User: The target is a DUF995 domain-containing protein from Hyphomicrobiales.

Target sequence: MSMLQKMFLAVVLTGGIATAASAAGTNEPAGIETAKPMSSAEIYRLYNQNSWMWKAGAGYFSAKARRFTAWSRENGSPSFGTGRWFITETGKLCFNADWHAKTGTATAITCFSHRKKGGLIYQKREPDGEWYVFKSAPAQATDEFAKLRRGDYVRSQLGGIEMSVSKTR

Starting binder: MLSEEEKRELRREFRRQERRVRRRGRRNGRSEEKVQEVLEEARDLYEEEKNSGYDLSFKYLLDELE

The two are predicted to dock like this:
């Protein structure tokens, strides 16, 4: 992965979901050792036709051809991504996207592993993230799970973001 | 990227999945239109696995034919 790709990945993903988890420690959440990979049907229902909202951006998981779109203004740096999402046999939700920022363009695959135990869902950002409770049992408003919202919250932002990014030409 | 041998194995696996979809549709009395819809999605996943190299799940597609 090139330096530019690492920079794009860090900017987009730092603004996405990892900031909510704070990845400083090595402690794993209780119960992770006996949690099982989440089924592909469950992951599909979790993301399909939903937007994943974060502080300064969102990603949308379209049912149509499994298209993925995203925008970010993390740290004042506009970027957007377009591509496709998919689900692995091992409980990963992934998106393969072209990311556009003022500093350039990069293609990257980003994956999140999911495990389930009872009503609990655990998530980890691949390859180096740490497990955390994505959905509590019962679910809490502070869960990352609560940031999944039905509908496309990306489309309305793309025009403005694309203009901001293209001015670096 | 998949090697040529891996692509051949993926194609064989895809053909097996097509047969499973048709069999499940017949067993459960699903319309030909519904079966073809699921087959189109399976082909799209096959192409995505070819392009990405990840081991994509087809399992949730069979649930649509229950």
């Amino acid at each position: 992965m090139s330096m530019l790709q690492k920079m794009f990945l860090a900017v987009v993903l730092t603004g996405g979901i990892a900031t909510a988890a704070s990845a400083a420690g090595t402690n794993e959440p209780a119960g992770i050792e006996t949690a099982k990979p989440m089924s592909s049907a469950e992951i599909y229902r979790l993301y399909n036709q939903n937007s994943w909202m974060w502080k300064a951006g969102a990603g949308y998981f379209s049912a149509k051809a499994r298209r993925f779109t995203a925008w970010s203004r993390e740290n004042g740096s506009p970027s957007f991504g377009t591509g496709r999402w998919f689900i692995t046999e091992t409980g990963k939700l992934c998106f393969n996207a072209d990311w556009h920022a003022k500093t350039g363009t990069a293609t990257a695959i980003t994956c999140f592993s999911h495990r389930k135990k009872g009503g609990l869902i655990y998530q980890k950002r691949e390859p180096d993230g740490e497990w955390y409770v994505f959905k509590s049992a019962p679910a809490q408003a502070t869960d990352e799970f609560a940031k999944l919202r039905r509908g496309d919250y990306v489309r309305s932002q793309l025009g403005g973001i694309e203009m901001s990014v293209s001015k670096t030409r | 990227m998949l090697s040529e041998e891996e692509k051949r194995e993926l194609r064989r696996e895809f053909r097996r999945q097509e047969r499973r979809v048709r069999r499940r549709g017949r067993r459960n009395g699903r319309s030909e239109e519904k079966v073809q819809e699921v087959l189109e999605e399976a082909r799209d996943l096959y192409e995505e696995e070819k392009n990405s190299g990840y081991d994509l799940s087809f399992k949730y597609l069979l649930d649509e034919l229950e």

All structures and binding outcomes here are computed, not measured.

What happens on mutating the binder's leucine 45 to methionine and leucine 56 to phenylalanine?

Advisor: The mutant ranks about level with the start, which remains the template. Met45 in helix 2 still rests against target Arg66, and loop residue Phe56 against target Phe86. Binder Glu48 trades its Phe86 contact for a salt bridge to Arg66.

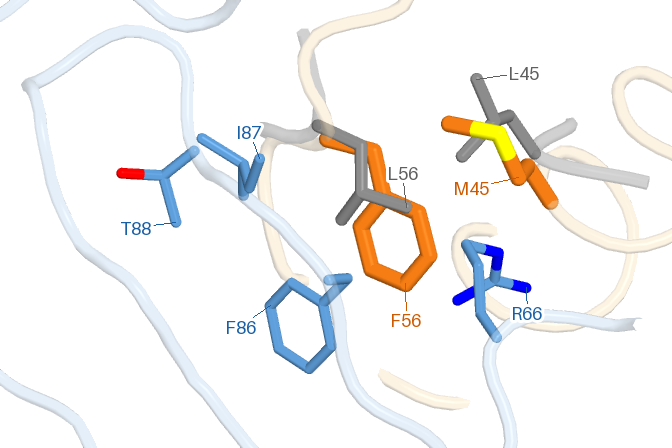
Leucine 45 to methionine and leucine 56 to phenylalanine, with old side chains gray, new ones orange, and target residues including Arg66 and Phe86 blue. The close-ups each come from a single predicted structure, whose polar contacts are dashed; some don't hold up in repeat predictions, and the text doesn't count them.

User: And glutamate 41 to asparagine with tyrosine 60 to proline?

Advisor: This ranks higher and becomes the template. In helix 2, where Glu41 had no steady partner, Asn41 touches target Ala65 and hydrogen-bonds to Arg66. Pro60 in helix 3 keeps the contact with target Tyr44, while binder Tyr54 leaves target Phe86 and Ile109. Either mutation could be responsible.

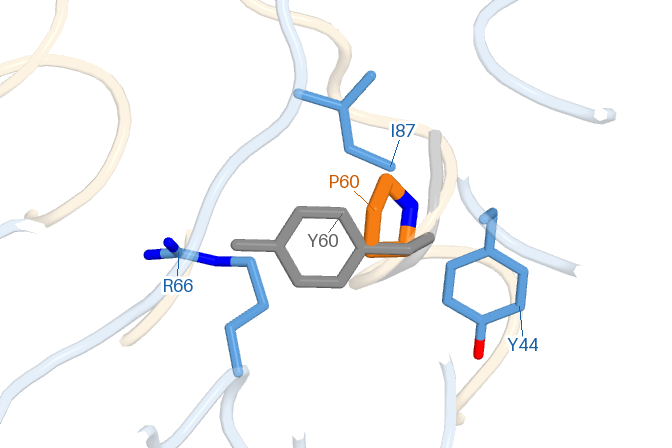
Tyrosine 60 to proline near target Tyr44, with the old binder overlaid on the new pose.

User: Leucine 45 to glutamate, aspartate 55 to phenylalanine and aspartate 63 to proline?

Advisor: Binding is far less likely, by the model, and no reliable pose emerges. Leu45 had leaned on target Arg66, and loop residue Asp55 had a backbone hydrogen bond with target Glu89. Proline might also distort helix 3.

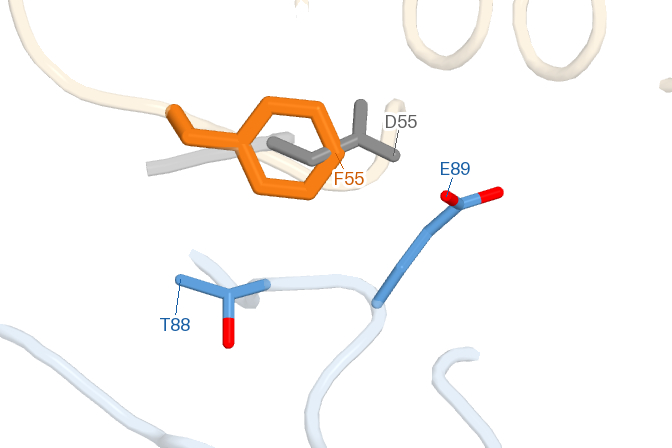
Aspartate 55 to phenylalanine beside target Thr88 and Glu89.

User: What about aspartate 63 to valine?

Advisor: It ranks higher and is carried forward. Asp63 had no lasting contact, whereas Val63 nestles against Ala41, Tyr44 and Arg45 on a target helix, suggesting that this patch suits a small hydrophobic side chain. Binder Glu64 gains a hydrogen bond to target Tyr44, and binder Tyr54 returns to target Phe86 and Ile109, though some other packing is lost.

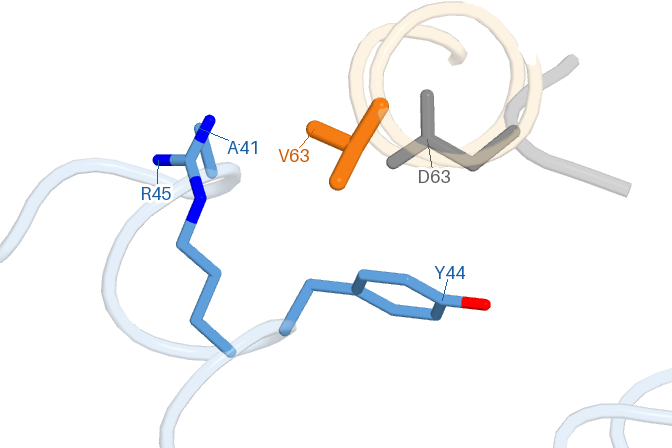
Aspartate 63 to valine beside target Ala41, Tyr44 and Arg45.

User: Leucine 45 to tyrosine, aspartate 55 to serine and phenylalanine 58 to glutamine?

Advisor: The mutant ranks far lower, and its placement is uncertain. Leu45 had met target Arg66, and Asp55 target Glu89. Phe58 in helix 3 only grazed Glu89, so its replacement may matter more to the binder's fold.

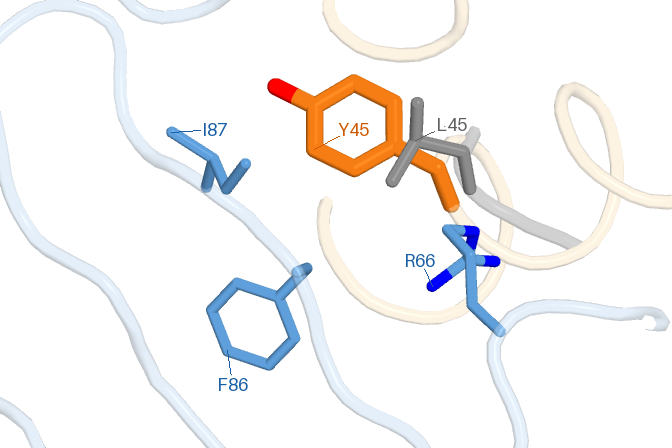
Leucine 45 to tyrosine near target Arg66 and Phe86, overlaid on the template's pose.

User: Glutamate 48 to tryptophan, tyrosine 54 to arginine and serine 57 to asparagine?

Advisor: This is far less likely to bind, by the model, with no dependable pose. Glu48 had hydrogen-bonded to target Asn96, and Tyr54 covered target Phe86 and Ile109. Loop residue Ser57 bonded to target Ser40, Glu89 and the Ile87 backbone, a network that may not accommodate a larger residue.

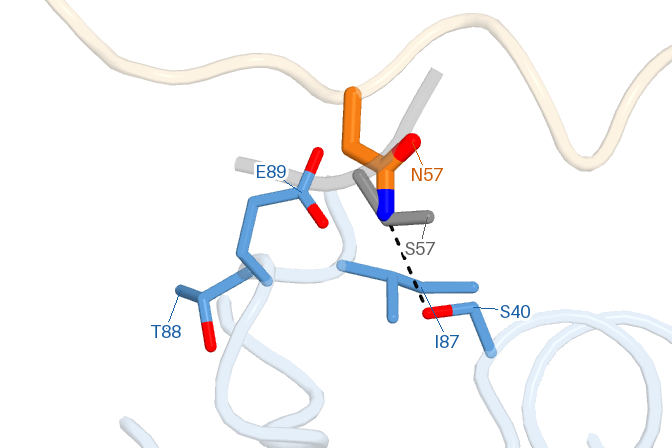
Serine 57 to asparagine among target Ser40, Ile87 and Glu89.

User: Asparagine 41 to isoleucine, tyrosine 54 to isoleucine and phenylalanine 58 to leucine?

Advisor: It ranks far lower and cannot be placed confidently. Isoleucine's side chain cannot replace Asn41's hydrogen bond to target Arg66, but that effect is inseparable from the changes in the loop and helix 3.

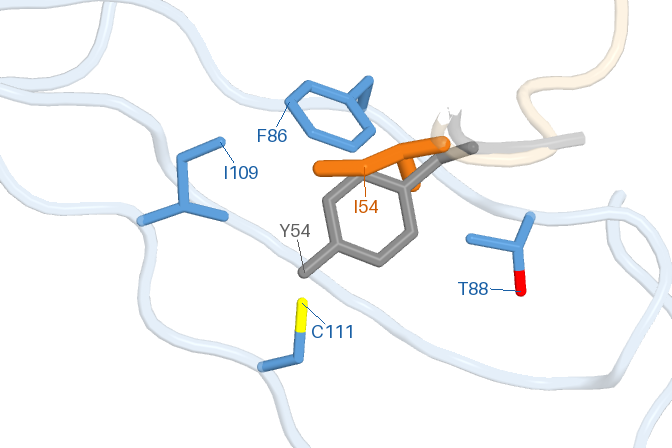
Tyrosine 54 to isoleucine near target Phe86 and Ile109, overlaid on the template's pose.

User: How does glutamine 17 to phenylalanine fare?

Advisor: It ranks far lower, without a settled pose. Gln17 in helix 1 has no steady target partner, so the contacts do not explain this.

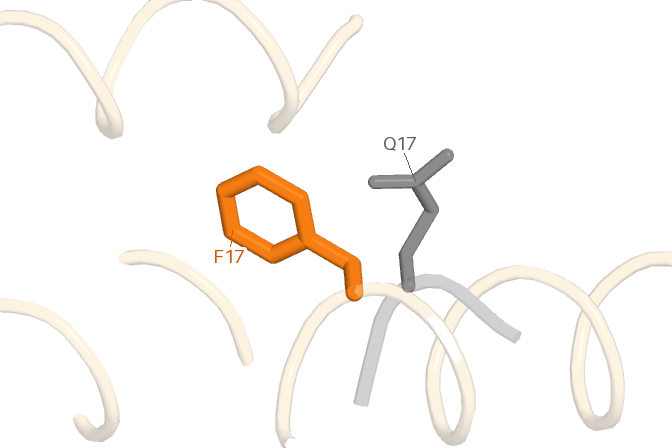
Glutamine 17 to phenylalanine, with no target residue close enough to draw.

User: Leucine 45 to tryptophan, tyrosine 54 to isoleucine and proline 60 to leucine?

Advisor: By the model, binding is much less likely, and the pose is unresolved. The old residues touched target Arg66, the Phe86 and Ile109 patch, and Tyr44, respectively. Added bulk at binder position 45 or 60 may crowd the interface.

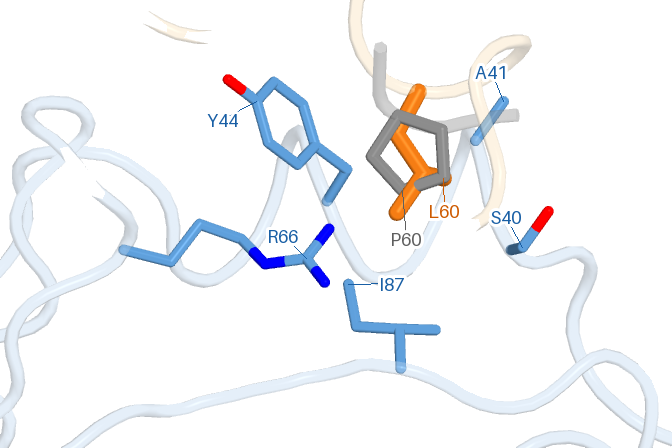
Proline 60 to leucine near target Ser40 and Tyr44.

User: Glutamate 37 to leucine, asparagine 41 to phenylalanine and glutamate 48 to aspartate?

Advisor: This helix 2 mutant ranks far lower, with no trustworthy placement. Glu37 only brushed target Lys64. Phenylalanine lacks Asn41's amide for bonding to target Arg66, and the shorter Asp48 may not reach target Asn96.

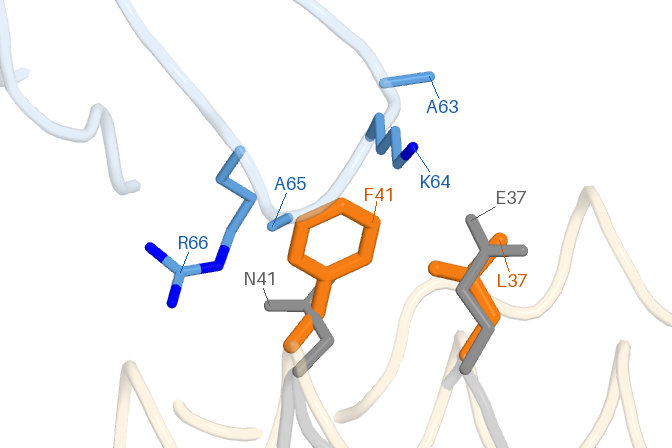
Glutamate 37 to leucine and asparagine 41 to phenylalanine near target Lys64 and Arg66, overlaid on the template's pose.

User: Glutamate 18 to glutamine, aspartate 44 to valine and tyrosine 54 to isoleucine?

Advisor: The mutant ranks far higher and becomes the template. In helix 2, Val44 gives up aspartate's salt bridge to target Arg84 but lies against both Arg84 and Ala65. Ile54 keeps target Phe86 and Ile109, and Gln18 in helix 1 stays off the interface. Binder Asn41 switches from target Arg66 to hydrogen bonds with the Ala63 and Ala65 backbone, while binder Asp55 loses its backbone bond to target Glu89. A closer nonpolar fit may help, though no mutation is isolated.

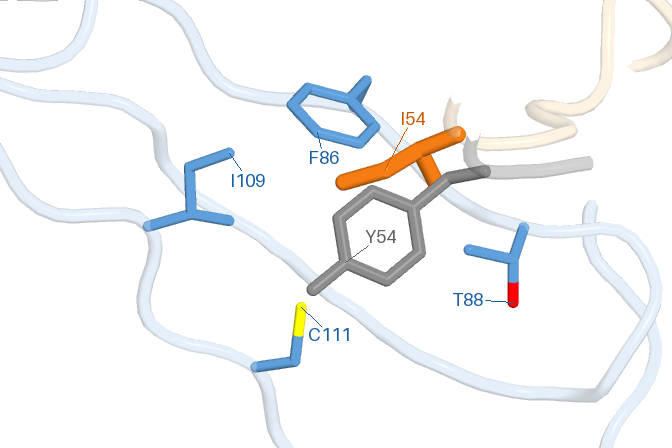
Tyrosine 54 to isoleucine beside target Phe86 and Ile109.

User: Serine 57 to tyrosine, phenylalanine 58 to alanine and glutamate 64 to glycine?

Advisor: It ranks far lower, lacking a clear pose. Tyrosine may be too large for Ser57's polar niche, and glycine removes the helix 3 side chain that touched target Tyr44 and formed a salt bridge with Arg66.

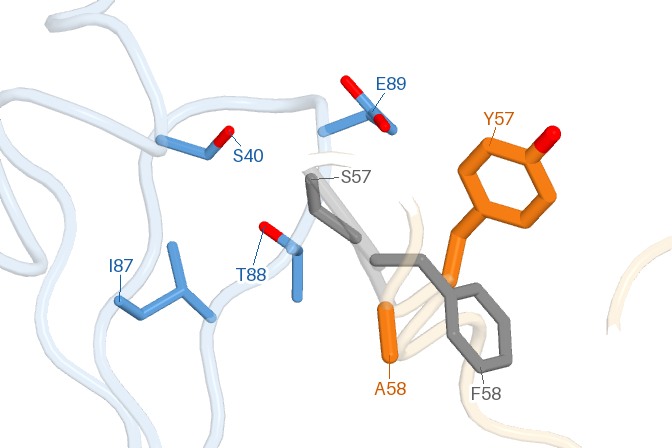
Serine 57 to tyrosine and phenylalanine 58 to alanine near target Ser40 and Glu89, overlaid on the template's pose.

User: Asparagine 41 to glutamate, valine 44 to aspartate and leucine 56 to glycine?

Advisor: The model finds binding far less likely and gives no firm placement. Two mutations restore the starting acids where Asn41 and Val44 met the target loop around Ala65, and glycine strips away the side chain resting on target Phe86.

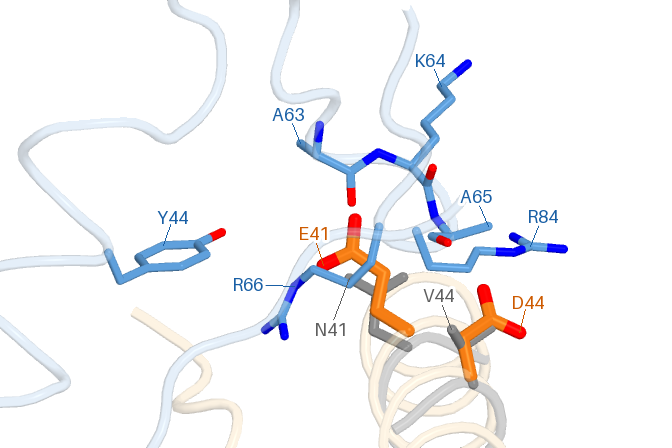
Asparagine 41 to glutamate and valine 44 to aspartate near target Ala65 and Arg84, overlaid on the template's pose.

User: Serine 3 to threonine, isoleucine 54 to leucine and proline 60 to aspartate?

Advisor: This ranks far lower and sits differently. Leu54 keeps target Ile109 but exchanges Phe86 for Glu126. Asp60 meets target Thr88 instead of Ser40 and Tyr44, perhaps because a charge suits proline's site poorly. Binder position 3 stays out of contact.

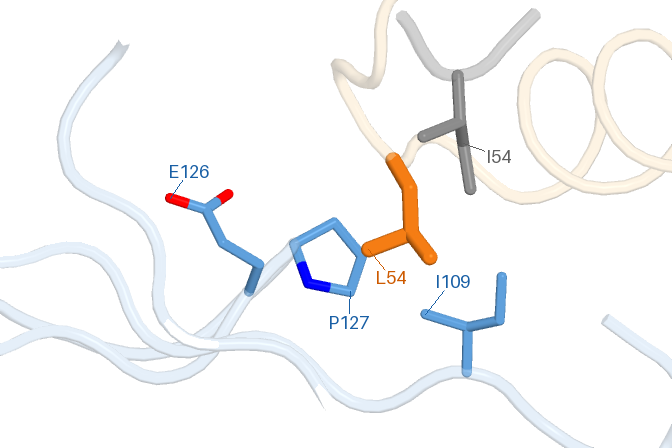
Isoleucine 54 to leucine near target Ile109 and Glu126, with the old binder overlaid on the new pose.

User: Glutamate 48 to glutamine, leucine 56 to proline and glutamate 64 to glutamine?

Advisor: The mutant ranks far lower, although most contacts survive. Gln48 still bonds to target Asn96, and Pro56 touches target Phe86. Gln64 makes a hydrogen bond rather than a salt bridge with target Arg66, which also loses contact with binder Leu45. Lost charge or a constrained loop could be the cause.

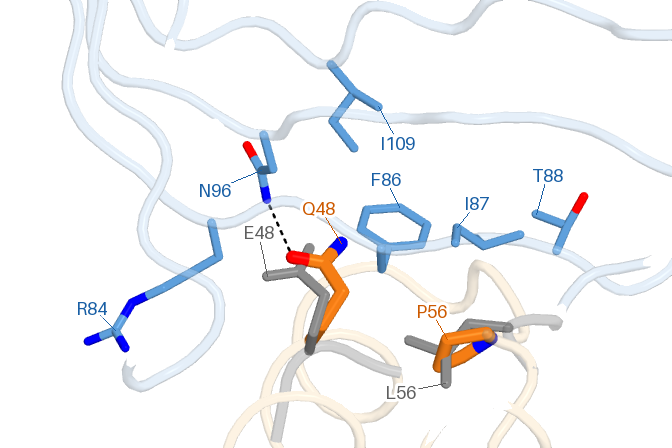
Glutamate 48 to glutamine and leucine 56 to proline near target Phe86 and Asn96.

User: Valine 44 to leucine, serine 52 to valine and valine 63 to glutamine?

Advisor: Binding becomes much less likely, by the model, with no convincing pose. Ser52 only skimmed target Ile109. Leucine may overfill the space by target Ala65 and Arg84, and glutamine puts a polar group where Val63 met the target helix.

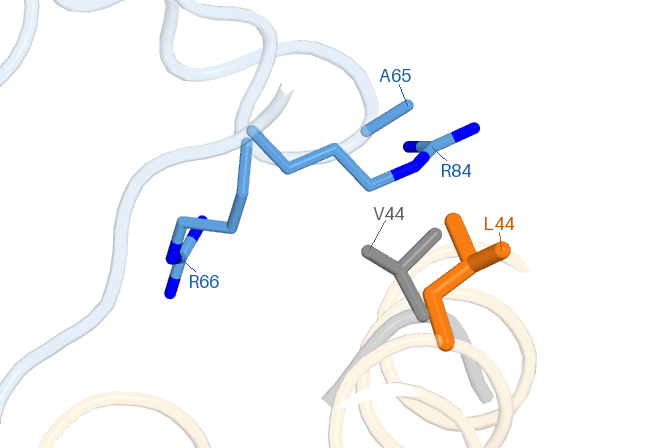
Valine 44 to leucine near target Ala65 and Arg84.

User: Serine 52 to threonine, aspartate 55 to glutamate and leucine 56 to isoleucine?

Advisor: It ranks higher and takes over as template. Thr52 in helix 2 now sits against target Ile109, plausibly through its extra methyl group. Like their predecessors, Glu55 just grazes target Thr88 and Glu89, and Ile56 meets target Phe86. Binder Leu45 also reaches Phe86, and binder Glu48 shifts its packing from target Asn96 to Arg84. The credit cannot be divided.

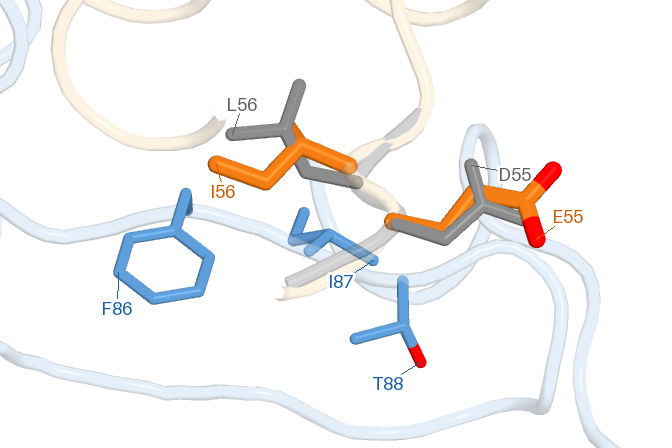
Aspartate 55 to glutamate and leucine 56 to isoleucine near target Phe86 and Thr88.

User: Threonine 52 to isoleucine and valine 63 to tryptophan?

Advisor: This pair ranks far lower. Ile52 adds a contact with target Phe86, but binder Leu45 and Ile54 lose theirs. Trp63 keeps target Tyr44 and Arg45 but not Ala41, and binder Glu66 loses its salt bridge to Arg45. The larger residues may displace their neighbours.

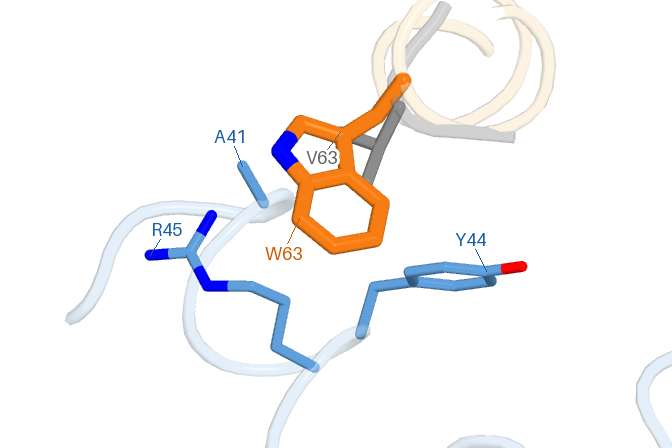
Valine 63 to tryptophan near target Ala41, Tyr44 and Arg45.

User: Glutamate 48 to glutamine, proline 60 to arginine and glutamate 64 to phenylalanine?

Advisor: It ranks far lower, and its position is in doubt. The acids beside target Arg84 and Arg66 disappear, while a long, positive side chain replaces proline at target Ser40 and Tyr44, probably a poor match for this arginine-rich surface.

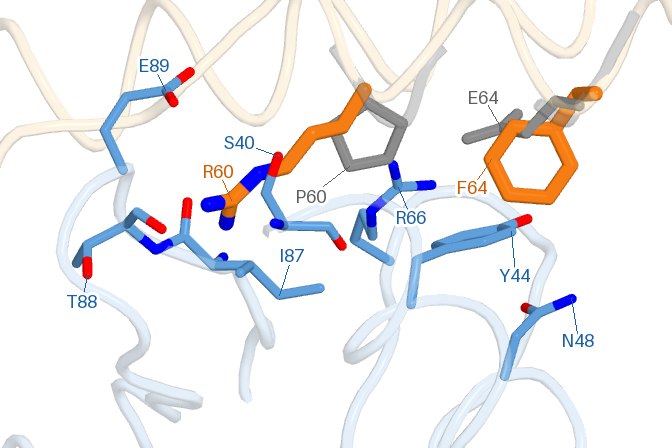
Proline 60 to arginine and glutamate 64 to phenylalanine near target Tyr44 and Arg66, overlaid on the template's pose.

User: Which design is best overall, and what does this target want?

Advisor: The template that gains Thr52, Glu55 and Ile56 is best, ranking far higher than the start. It also carries Gln18, Asn41, Val44, Ile54, Pro60 and Val63.

Final binder: MLSEEEKRELRREFRRQQRRVRRRGRRNGRSEEKVQEVLENARVLYEEEKNTGIEISFKPLLVELE

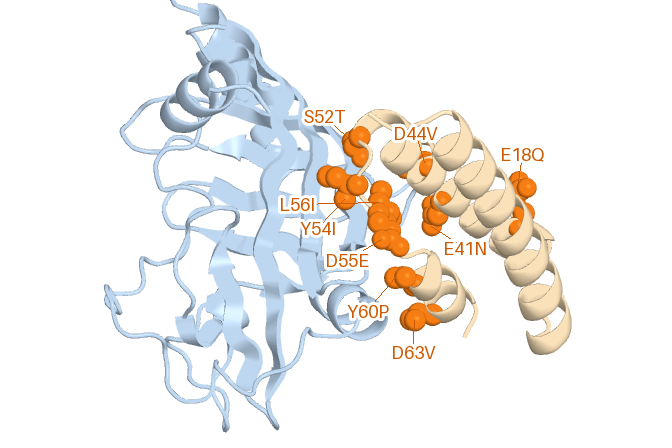
The final complex, with the target pale blue, the binder pale orange and side chains changed from the start as orange spheres.

The predictions favor moderately sized, largely nonpolar binder residues: Leu45, Thr52, Ile54 and Ile56 over target Phe86 and Ile109, Val44 against target Ala65 and Arg84, and Pro60 and Val63 around target Tyr44. Only Val63's benefit is shown in isolation.

Polar contacts frame this packing. Binder Asn41 bonds to the target's loop backbone, Glu48 to target Asn96, and Ser57 to target Ser40, Ile87 and Glu89. Binder Lys59, Glu64 and Glu66 form salt bridges with target Glu89, Arg66 and Arg45, respectively.

The predictions disfavor enlarging binder Ser57 or Val63, putting a charge at position 60, and removing the acids at 48 and 64, although these warnings all come from combined mutations.